# Trials of a minibinder against a bacterial nucleotidyltransferase

The surface this binder covers on its target, a bacterial nucleotidyltransferase, runs from the start of the chain, across a hydrophobic stretch of helix and an exposed strand edge, to the C-terminal helix. The binder, 64 residues long, meets it with a strand, a helix and a tail. All structures and outcomes here come from computed models of the complex, not from measurement.

Target sequence: MQNLQDLLKLLLQSDLDFVLIGGFAAVLHGCNQTTRDIDICVLHSAEQIETLQHLLSPIHPYYRGTDPKESFLVPKDFSQKQDFHLVTDLGVLDVISKVKGVGDFYAVLKNSKEITLYGHSCRIISIEDLIKSKKALGRHRDLATVAELEAILEKDKN

Starting binder: QERVRIDIEITENPDGTATVEVEVSTDSRTATREETVPADNLTNQLAFDLYRQLLEEYGFPVLR

Folding the sequences together gives this model.
Amino acid sequence: MQNLQDLLKLLLQSDLDFVLIGGFAAVLHGCNQTTRDIDICVLHSAEQIETLQHLLSPIHPYYRGTDPKESFLVPKDFSQKQDFHLVTDLGVLDVISKVKGVGDFYAVLKNSKEITLYGHSCRIISIEDLIKSKKALGRHRDLATVAELEAILEKDKN
Amino acid sequence: QERVRIDIEITENPDGTATVEVEVSTDSRTATREETVPADNLTNQLAFDLYRQLLEEYGFPVLR
């Protein structure tokens, strides 16, 4: 939990423009699950990805499934559609260009909600878009999360 | 409509314990809950369970 907190604070204190998505966003919406991963949606412009590279450099990022000595560097020819699945000293960070079932950064941002998290403004994927994303992914655990989110949303109608 | 502030804070104490403090605030309400456990017993599930219990007990609106 300390690493997840520290990774979030690092992101929130930075110039990176992102929307919080995935499992931790589900926790913030009230789902009964755990995660050690942070998932964010970022506009995959050269500027934003270079900001990400500089931000993460002190916590030794590397691509998930590769040699930890092979540091994360923005490829010269990276595709703006490319996701980055990173391991850092503060945990796993998934940097997503397009959220399945929802769209790119602007589509996710459009319906996103703003809260204060650790004293900083934070954009979080809407519960409706999170449901769409989890349905589109369709794994057993994603559908269990959908059931919880739908129950939460139904309770709020009253 | 309402502004929402959320904190799920972990502090390691000098005595080898860790304290989880959860706070949720809106314009009209603030609620907190905390638990101290041996640092080796701290899990993400424990912290998230405290947060979810706080939401359920006080009826805070889920983010919209």
């Amino acid at each position: 939990m300390q690493n997840l907190q520290d990774l979030l604070k690092l992101l929130l204190q930075s110039d990176l423009d992102f929307v919080l998505i995935g499992g931790f966003a589900a926790v913030l919406h009230g789902c009964n699950q755990t995660t050690r991963d942070i998932d964010i949606c970022v506009l995959h412009s050269a500027e934003q990805i270079e900001t990400l590279q500089h931000l993460l450099s002190p916590i030794h990022p590397y691509y998930r499934g590769t040699d930890p000595k092979e540091s994360f560097l923005v490829p010269k020819d990276f595709s703006q559609k490319q996701d980055f699945h990173l391991v850092t000293d503060l945990g796993v960070l998934d940097v997503i260009s397009k959220v399945k079932g929802v769209g790119d950064f602007y589509a996710v941002l459009k319906n996103s909600k703003e809260i204060t998290l650790y004293g900083h403004s934070c954009r979080i994927i809407s519960i409706e878009d999170l449901i769409k994303s989890k349905k589109a992914l369709g794994r057993h655990r994603d559908l269990a999360t959908v059931a919880e989110l739908e129950a939460i949303l139904e309770k709020d109608k009253n | 409509q309402e502004r929402v502030r959320i904190d799920i804070e972990i502090t390691e104490n000098p005595d080898g314990t860790a304290t989880v403090e959860v706070e949720v605030s809106t314009d009209s309400r603030t609620a907190t809950r905390e638990e101290t456990v041996p640092a080796d017993n701290l899990t993400n599930q424990l912290a998230f369970d405290l947060y979810r219990q706080l939401l359920e007990e006080y009826g805070f609106p889920v983010l919209r």

Each trial makes one or two swaps in the template, the best binder so far, and is compared with it. Swaps always refer to binder positions.

## p.Tyr51Asn and p.Arg52Gln

What happens when two neighbours on the binder's helix become smaller amides? Tyr51 lies against target Val27 and Leu28 and hydrogen-bonds to the Leu28 backbone, while Arg52 rests on target Asn32.

Predicted affinity decreases sharply, and the models cannot place the binder reliably. Losing the ring's cover over a hydrophobic patch is a plausible cause, but the two swaps cannot be separated.

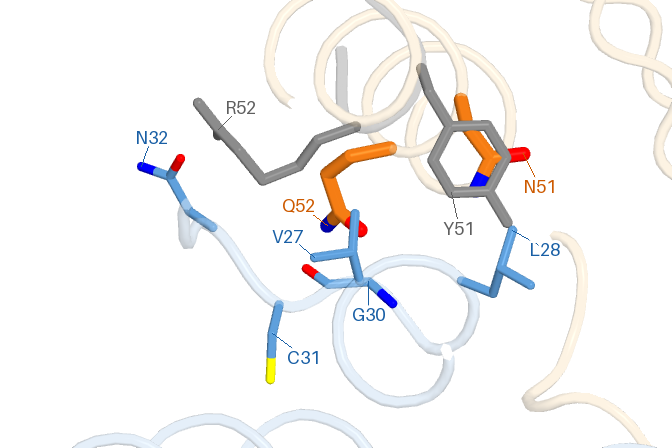
The p.Tyr51Asn and p.Arg52Gln swaps near target Val27, Leu28 and Asn32, with old side chains gray, new ones orange and target residues blue. These views use one predicted model apiece and draw its polar contacts as dashes; the text counts only contacts that most of the models share.

## p.Arg64Ala

Does the binder's last residue need its charge? Arg64 forms a salt bridge with target Asp156, and its backbone hydrogen-bonds to target Lys113.

The swap is predicted to be tolerated, and the template stays. Alanine only grazes the target, while binder Arg3 gains a salt bridge with target Glu114. That may compensate, or an exposed terminal ion pair may simply be worth little.

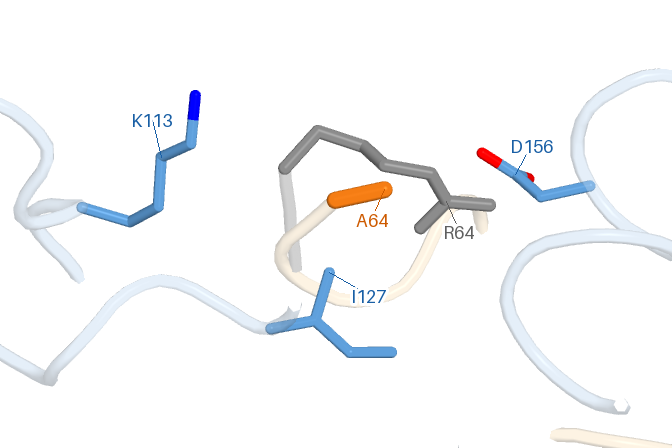
The p.Arg64Ala swap beside target Lys113, Ile127 and Asp156.

## p.Ile6Phe and p.Tyr51Phe

How does phenylalanine fare at two positions facing target Leu28? Strand residue Ile6 also touches target Ile115 and Leu117 and pairs its backbone with target Thr116. Tyr51 hydrogen-bonds to the Leu28 backbone.

Predicted binding is reduced. Phe6 keeps the backbone pairing but loses Leu117, and Phe51 keeps its hydrophobic contacts but has no hydroxyl for the hydrogen bond. Either loss could be responsible.

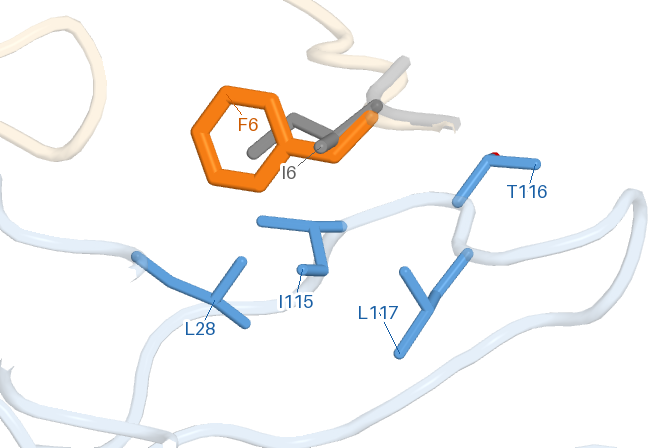
The p.Ile6Phe swap among target Leu28, Ile115, Thr116 and Leu117.

## p.Leu63Ile

Does it matter where a side chain in the tail branches? Leu63 sits against target His29 and Ile115.

Here predicted affinity increases, and the template takes on Ile63. It keeps both partners and adds target Leu28, Lys113 and Ile124, although binder Ile6 lets go of Ile115. Branching nearer the backbone seems to fit this largely hydrophobic pocket better.

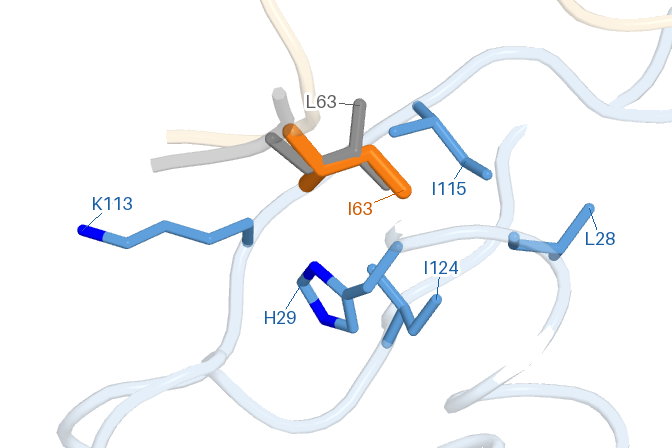
The p.Leu63Ile swap with target Leu28, His29, Lys113, Ile115 and Ile124.

## p.Asp7Glu

What does a longer acid do on the binder's strand? Asp7 hydrogen-bonds to the backbone of target Tyr118.

Predicted binding is essentially unchanged, so Asp7 stays. Glutamate gives up the hydrogen bond and leans against Tyr118 instead, which appears to be an even trade.

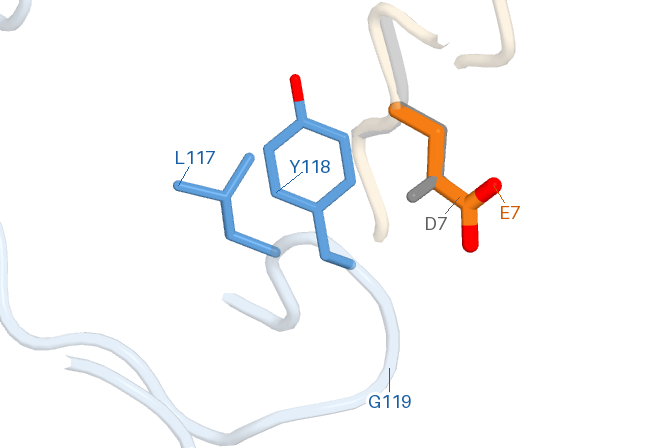
The p.Asp7Glu swap next to target Leu117, Tyr118 and Gly119.

## p.Arg5Lys and p.Leu55Phe

What follows from changing a basic strand residue while enlarging a helix residue? Arg5 lies against target Thr116, and Leu55 just brushes target Leu28 and Gly30.

The pair is predicted to be severely damaging. Lys5 still meets Thr116, and Phe55 reaches target His29 and Ile152, but binder Asp7 and Ile8 lose their hydrogen bonds to target Tyr118. The ring may push the binder out of position, though the lysine could also contribute.

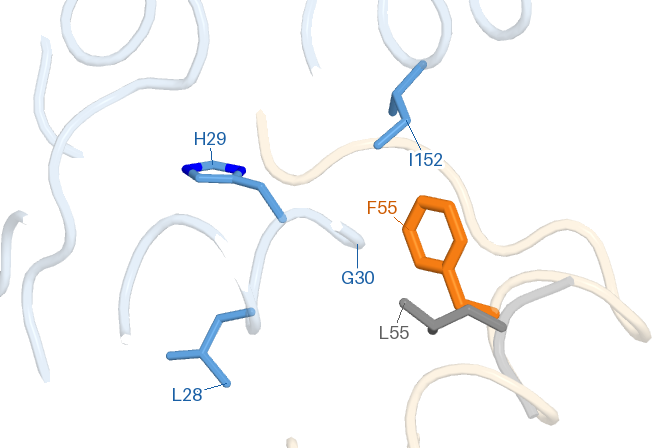
The p.Leu55Phe swap near target Leu28, His29, Gly30 and Ile152.

## p.Glu9Asp

What if the strand's next acid is shortened? Binder Glu9 hydrogen-bonds to target Gln5 and forms a salt bridge with target Lys9.

This is predicted to be tolerated, with no gain to carry forward. Aspartate holds the salt bridge and drops the bond to Gln5, suggesting that this bond adds little.

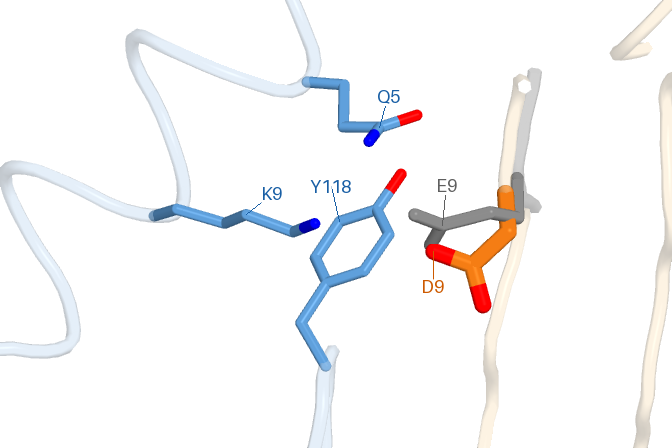
The p.Glu9Asp swap facing target Gln5, Lys9 and Tyr118.

## p.Val62Lys and p.Ile63Arg

How does the tail respond to two more positive charges? Val62 touches target Ile152, and Ile63 occupies the pocket around target His29 and Ile115.

Predicted affinity decreases steeply, and no dependable binding arrangement emerges. Although target acids lie nearby, these positions face largely nonpolar surfaces, where burying a charge is probably costly. The share of each swap is unknown.

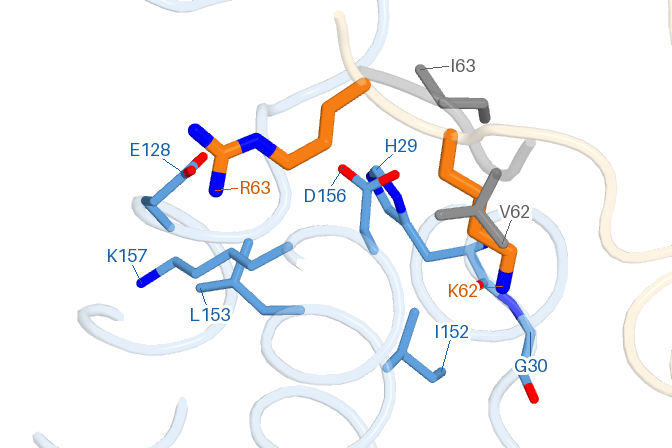
The p.Val62Lys and p.Ile63Arg swaps, overlaid on the template's pose, near target His29, Glu128, Ile152 and Asp156.

## p.Arg5Pro

What does proline do early in the binder's strand? Arg5 touches target Thr116 and sits between Val4 and Ile6, whose backbones both hydrogen-bond to that threonine.

On its own, the swap is predicted to be highly damaging. Pro5 still touches Thr116, but farther along, binder Asp7 and Ile8 lose their hydrogen bonds to target Tyr118. Proline has a constrained backbone and no amide hydrogen, so it probably distorts the strand.

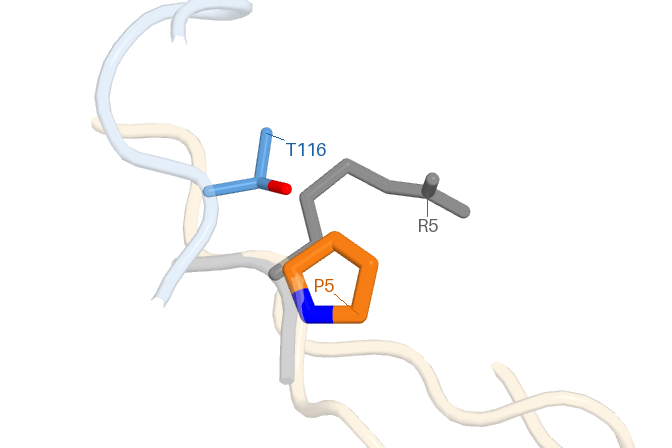
The p.Arg5Pro swap against target Thr116.

## p.Glu9Gln

Does binder position 9 need a charge? Glu9 pairs with target Lys9 and hydrogen-bonds to target Gln5.

Predicted binding is about unchanged, and the template keeps Glu9. Glutamine makes only a glancing contact with Gln5 and no salt bridge. Both interactions look dispensable, perhaps because water competes well for them.

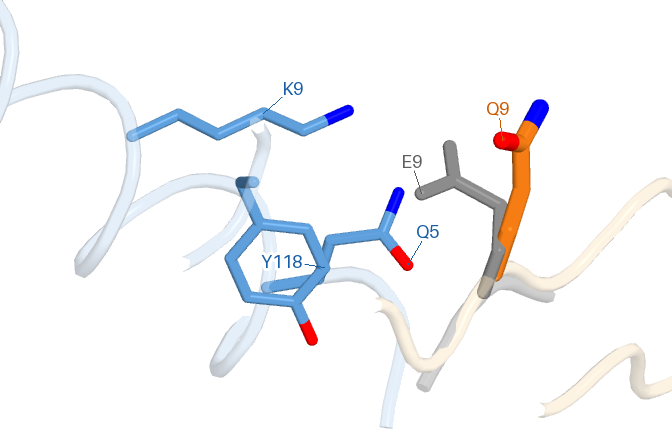
The p.Glu9Gln swap near target Gln5, Lys9 and Tyr118.

## p.Ile63Phe

How does an aromatic ring suit the tail's pocket? Ile63 contacts target Leu28, His29, Lys113, Ile115 and Ile124.

Predicted affinity decreases. Phenylalanine touches the same residues, so the local contacts do not explain the result. Far away, binder Ile10 loses its backbone hydrogen bond to target Gln5, hinting that the extra bulk shifts the whole binder.

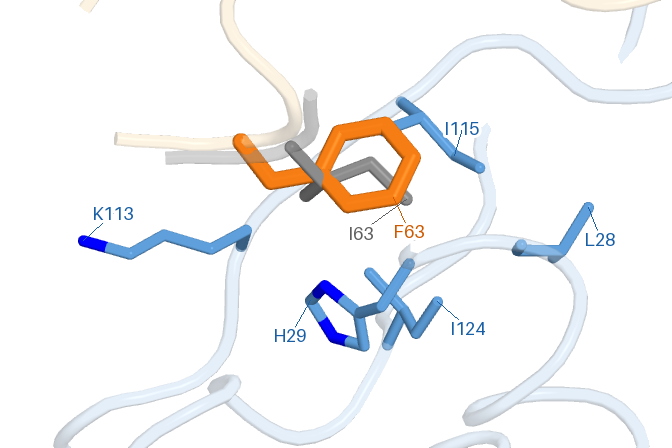
The p.Ile63Phe swap among target Leu28, His29, Lys113, Ile115 and Ile124.

## p.Val4Arg and p.Val62Ala

What comes of replacing a valine near each end of the binder? Val4 hydrogen-bonds to target Thr116 through its backbone, and Val62 rests on target Ile152.

Together the swaps are predicted to be advantageous, and both enter the template. Arg4 keeps the backbone bond. Ala62 lies against target Asp156 and hydrogen-bonds to it through its own backbone, while binder Arg3 gains contacts with target Glu114 and Ile115. Both ends may settle better, but neither swap can be credited alone.

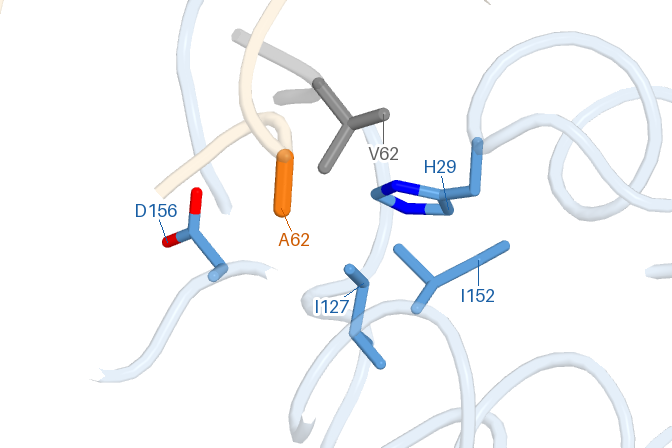
The p.Val62Ala swap with target His29, Ile127, Ile152 and Asp156.

## p.Phe48Leu and p.Arg64Gln

What if the helix trades a ring for leucine while the tail trades a charge for an amide? Phe48 nestles among target Met1, Phe24, Val27 and Thr34. In this template, Arg64 forms salt bridges with target Glu128 and Asp156 and touches target Leu153.

Predicted binding is greatly reduced. Leu48 reaches only Phe24 and Val27, Gln64 hardly engages the target, and binder Asn44 loses its hydrogen bond to target Thr35. Since alanine at 64 is tolerated in the starting design, an underfilled site at 48 is the likelier cause, although Arg64 has different partners now.

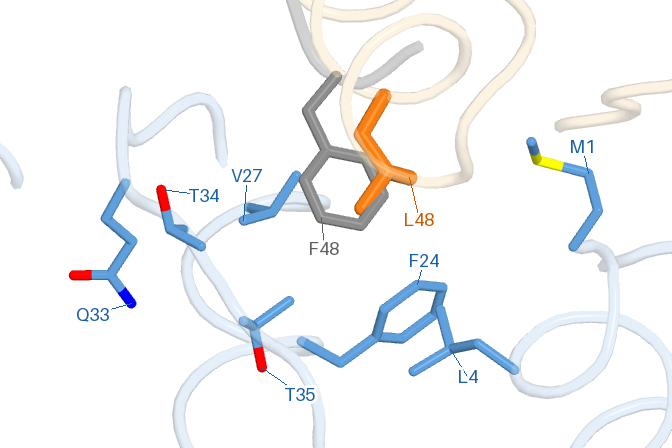
The p.Phe48Leu swap among target Met1, Phe24, Val27, Thr34 and Thr35.

## p.Pro61Lys and p.Ile63Asn

What do two polar residues do in the tail? Pro61 only skims target Asp156, while Ile63 now sits against target His29, Lys113 and Ile115.

There is a large decrease in predicted affinity. Lys61 meets Asp156, and Asn63 hydrogen-bonds to the backbone of target Glu114, but the pocket contacts vanish, as do the strand's hydrogen bonds to target Tyr118. A polar bond probably cannot replace hydrophobic filling here, and removing proline may also loosen the tail.

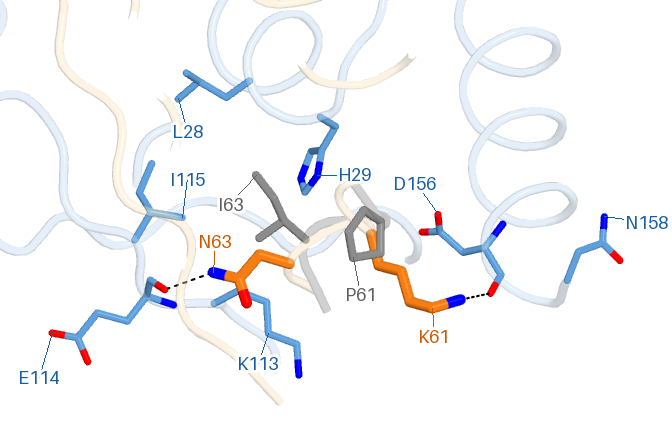
The p.Pro61Lys and p.Ile63Asn swaps near target His29, Lys113, Glu114, Ile115 and Asp156.

## p.Ile10Met and p.Ala62Val

What happens when the strand gains a methionine and valine returns to the tail? Ile10 touches target Met1, and its backbone hydrogen-bonds to target Gln5. Ala62 contacts target Asp156.

The combination is predicted to be tolerated, leaving the template as it is. Met10 reproduces the isoleucine's contacts, and Val62 keeps the Asp156 bond while adding target Ile127, Ile152 and Leu153. Alanine thus seems inessential, which hints that Arg4 matters in the earlier gain, though Met10 could mask a difference.

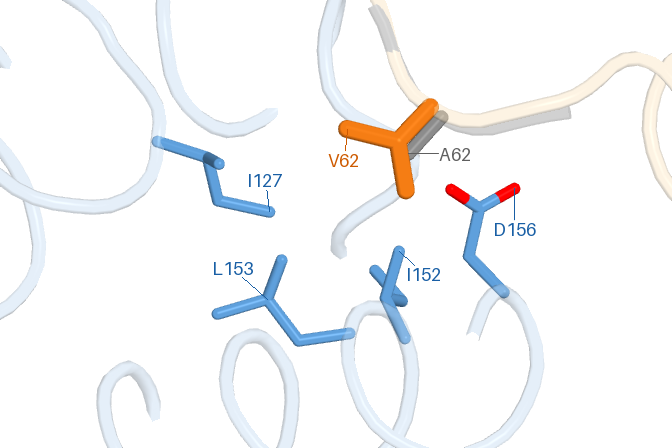
The p.Ala62Val swap beside target Ile127, Ile152, Leu153 and Asp156.

## p.Glu9Lys and p.Tyr51Met

How does a charge reversal on the strand combine with a flexible side chain on the helix? Glu9 contacts target Gln5, Lys9 and Tyr118. Tyr51 covers target Val27 and Leu28 and hydrogen-bonds to the latter's backbone.

Predicted binding is strongly reduced. The new lysine finds no stable partner, Met51 keeps the hydrophobic contacts without the hydrogen bond, and the strand loses hydrogen bonds to target Tyr118 and Gln5. Repulsion from target Lys9, loss of the tyrosine, or both could be at work.

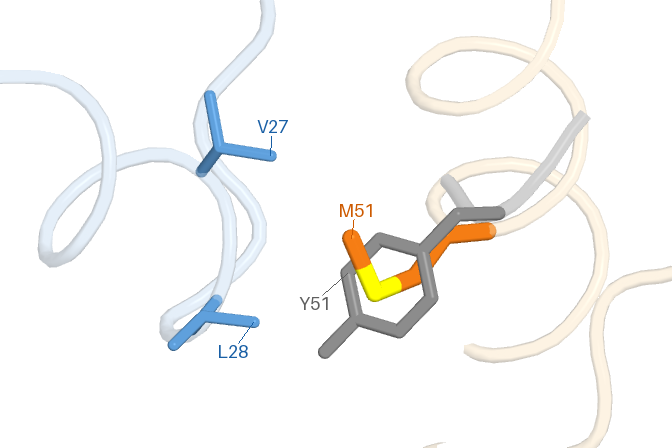
The p.Tyr51Met swap over target Val27 and Leu28.

## p.Ile8Lys and p.Arg52Trp

What if a charge moves onto the strand as another leaves the helix? Ile8 lies against target Met1, with its backbone hydrogen-bonded to target Tyr118. Arg52 touches and hydrogen-bonds to target Asn32.

These swaps are predicted to be very damaging, and the models settle on no trustworthy placement. Lysine may suit the nonpolar Met1 contact poorly, and tryptophan may crowd the loop around Asn32, but neither idea is tested separately.

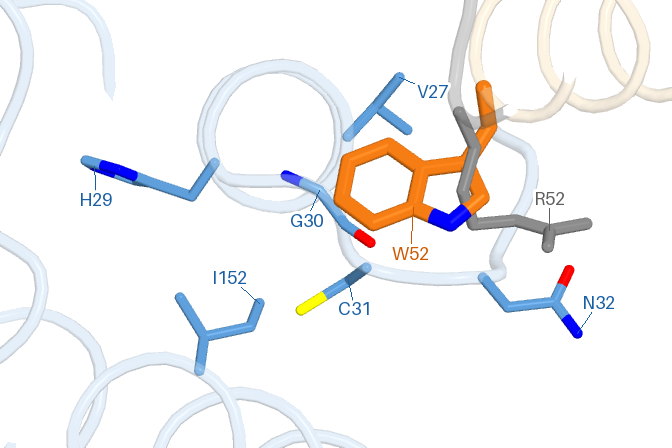
The p.Arg52Trp swap, overlaid on the template's pose, near target Gly30, Cys31, Asn32 and Ile152.

## The resulting design

The best design overall carries p.Val4Arg, p.Val62Ala and p.Leu63Ile. Its predicted binding is greatly improved over the start, and its interface is modelled with confidence.

Final binder: QERRRIDIEITENPDGTATVEVEVSTDSRTATREETVPADNLTNQLAFDLYRQLLEEYGFPAIR

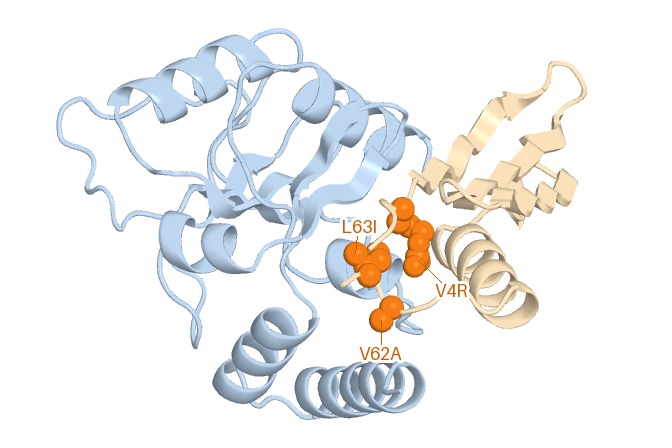
The whole final complex, with the target pale blue, the binder pale orange and the side chains that differ from the start as orange spheres.

## What this target wants from a binder

The predictions favor a regular strand whose backbone, at binder positions 4, 6 and 8, hydrogen-bonds to target Thr116 and Tyr118. Avoid proline at 5. Loss of the bond between Ile8 and Tyr118 repeatedly accompanies large drops in predicted affinity.

They also favor hydrophobic cover for target Met1, Phe24, Val27 and Leu28, supplied by binder Ile6, Ile8, Phe48 and Tyr51, with Asn44 and Arg52 adding hydrogen bonds. Every replacement of those hydrophobic residues or of Arg52 lowers predicted binding, though always alongside a second swap. The same caveat applies to avoiding bulk at 55 and lysine at 9.

The clearest side-chain preference is at 63, where isoleucine outperforms leucine and phenylalanine, and variants with arginine or asparagine fare poorly. The best design pairs it with arginine at 4 and alanine at 62, where valine also appears acceptable. There is more freedom at the polar positions: the models accept either acid at 7, either acid or glutamine at 9, and, at least in the starting design, alanine at 64.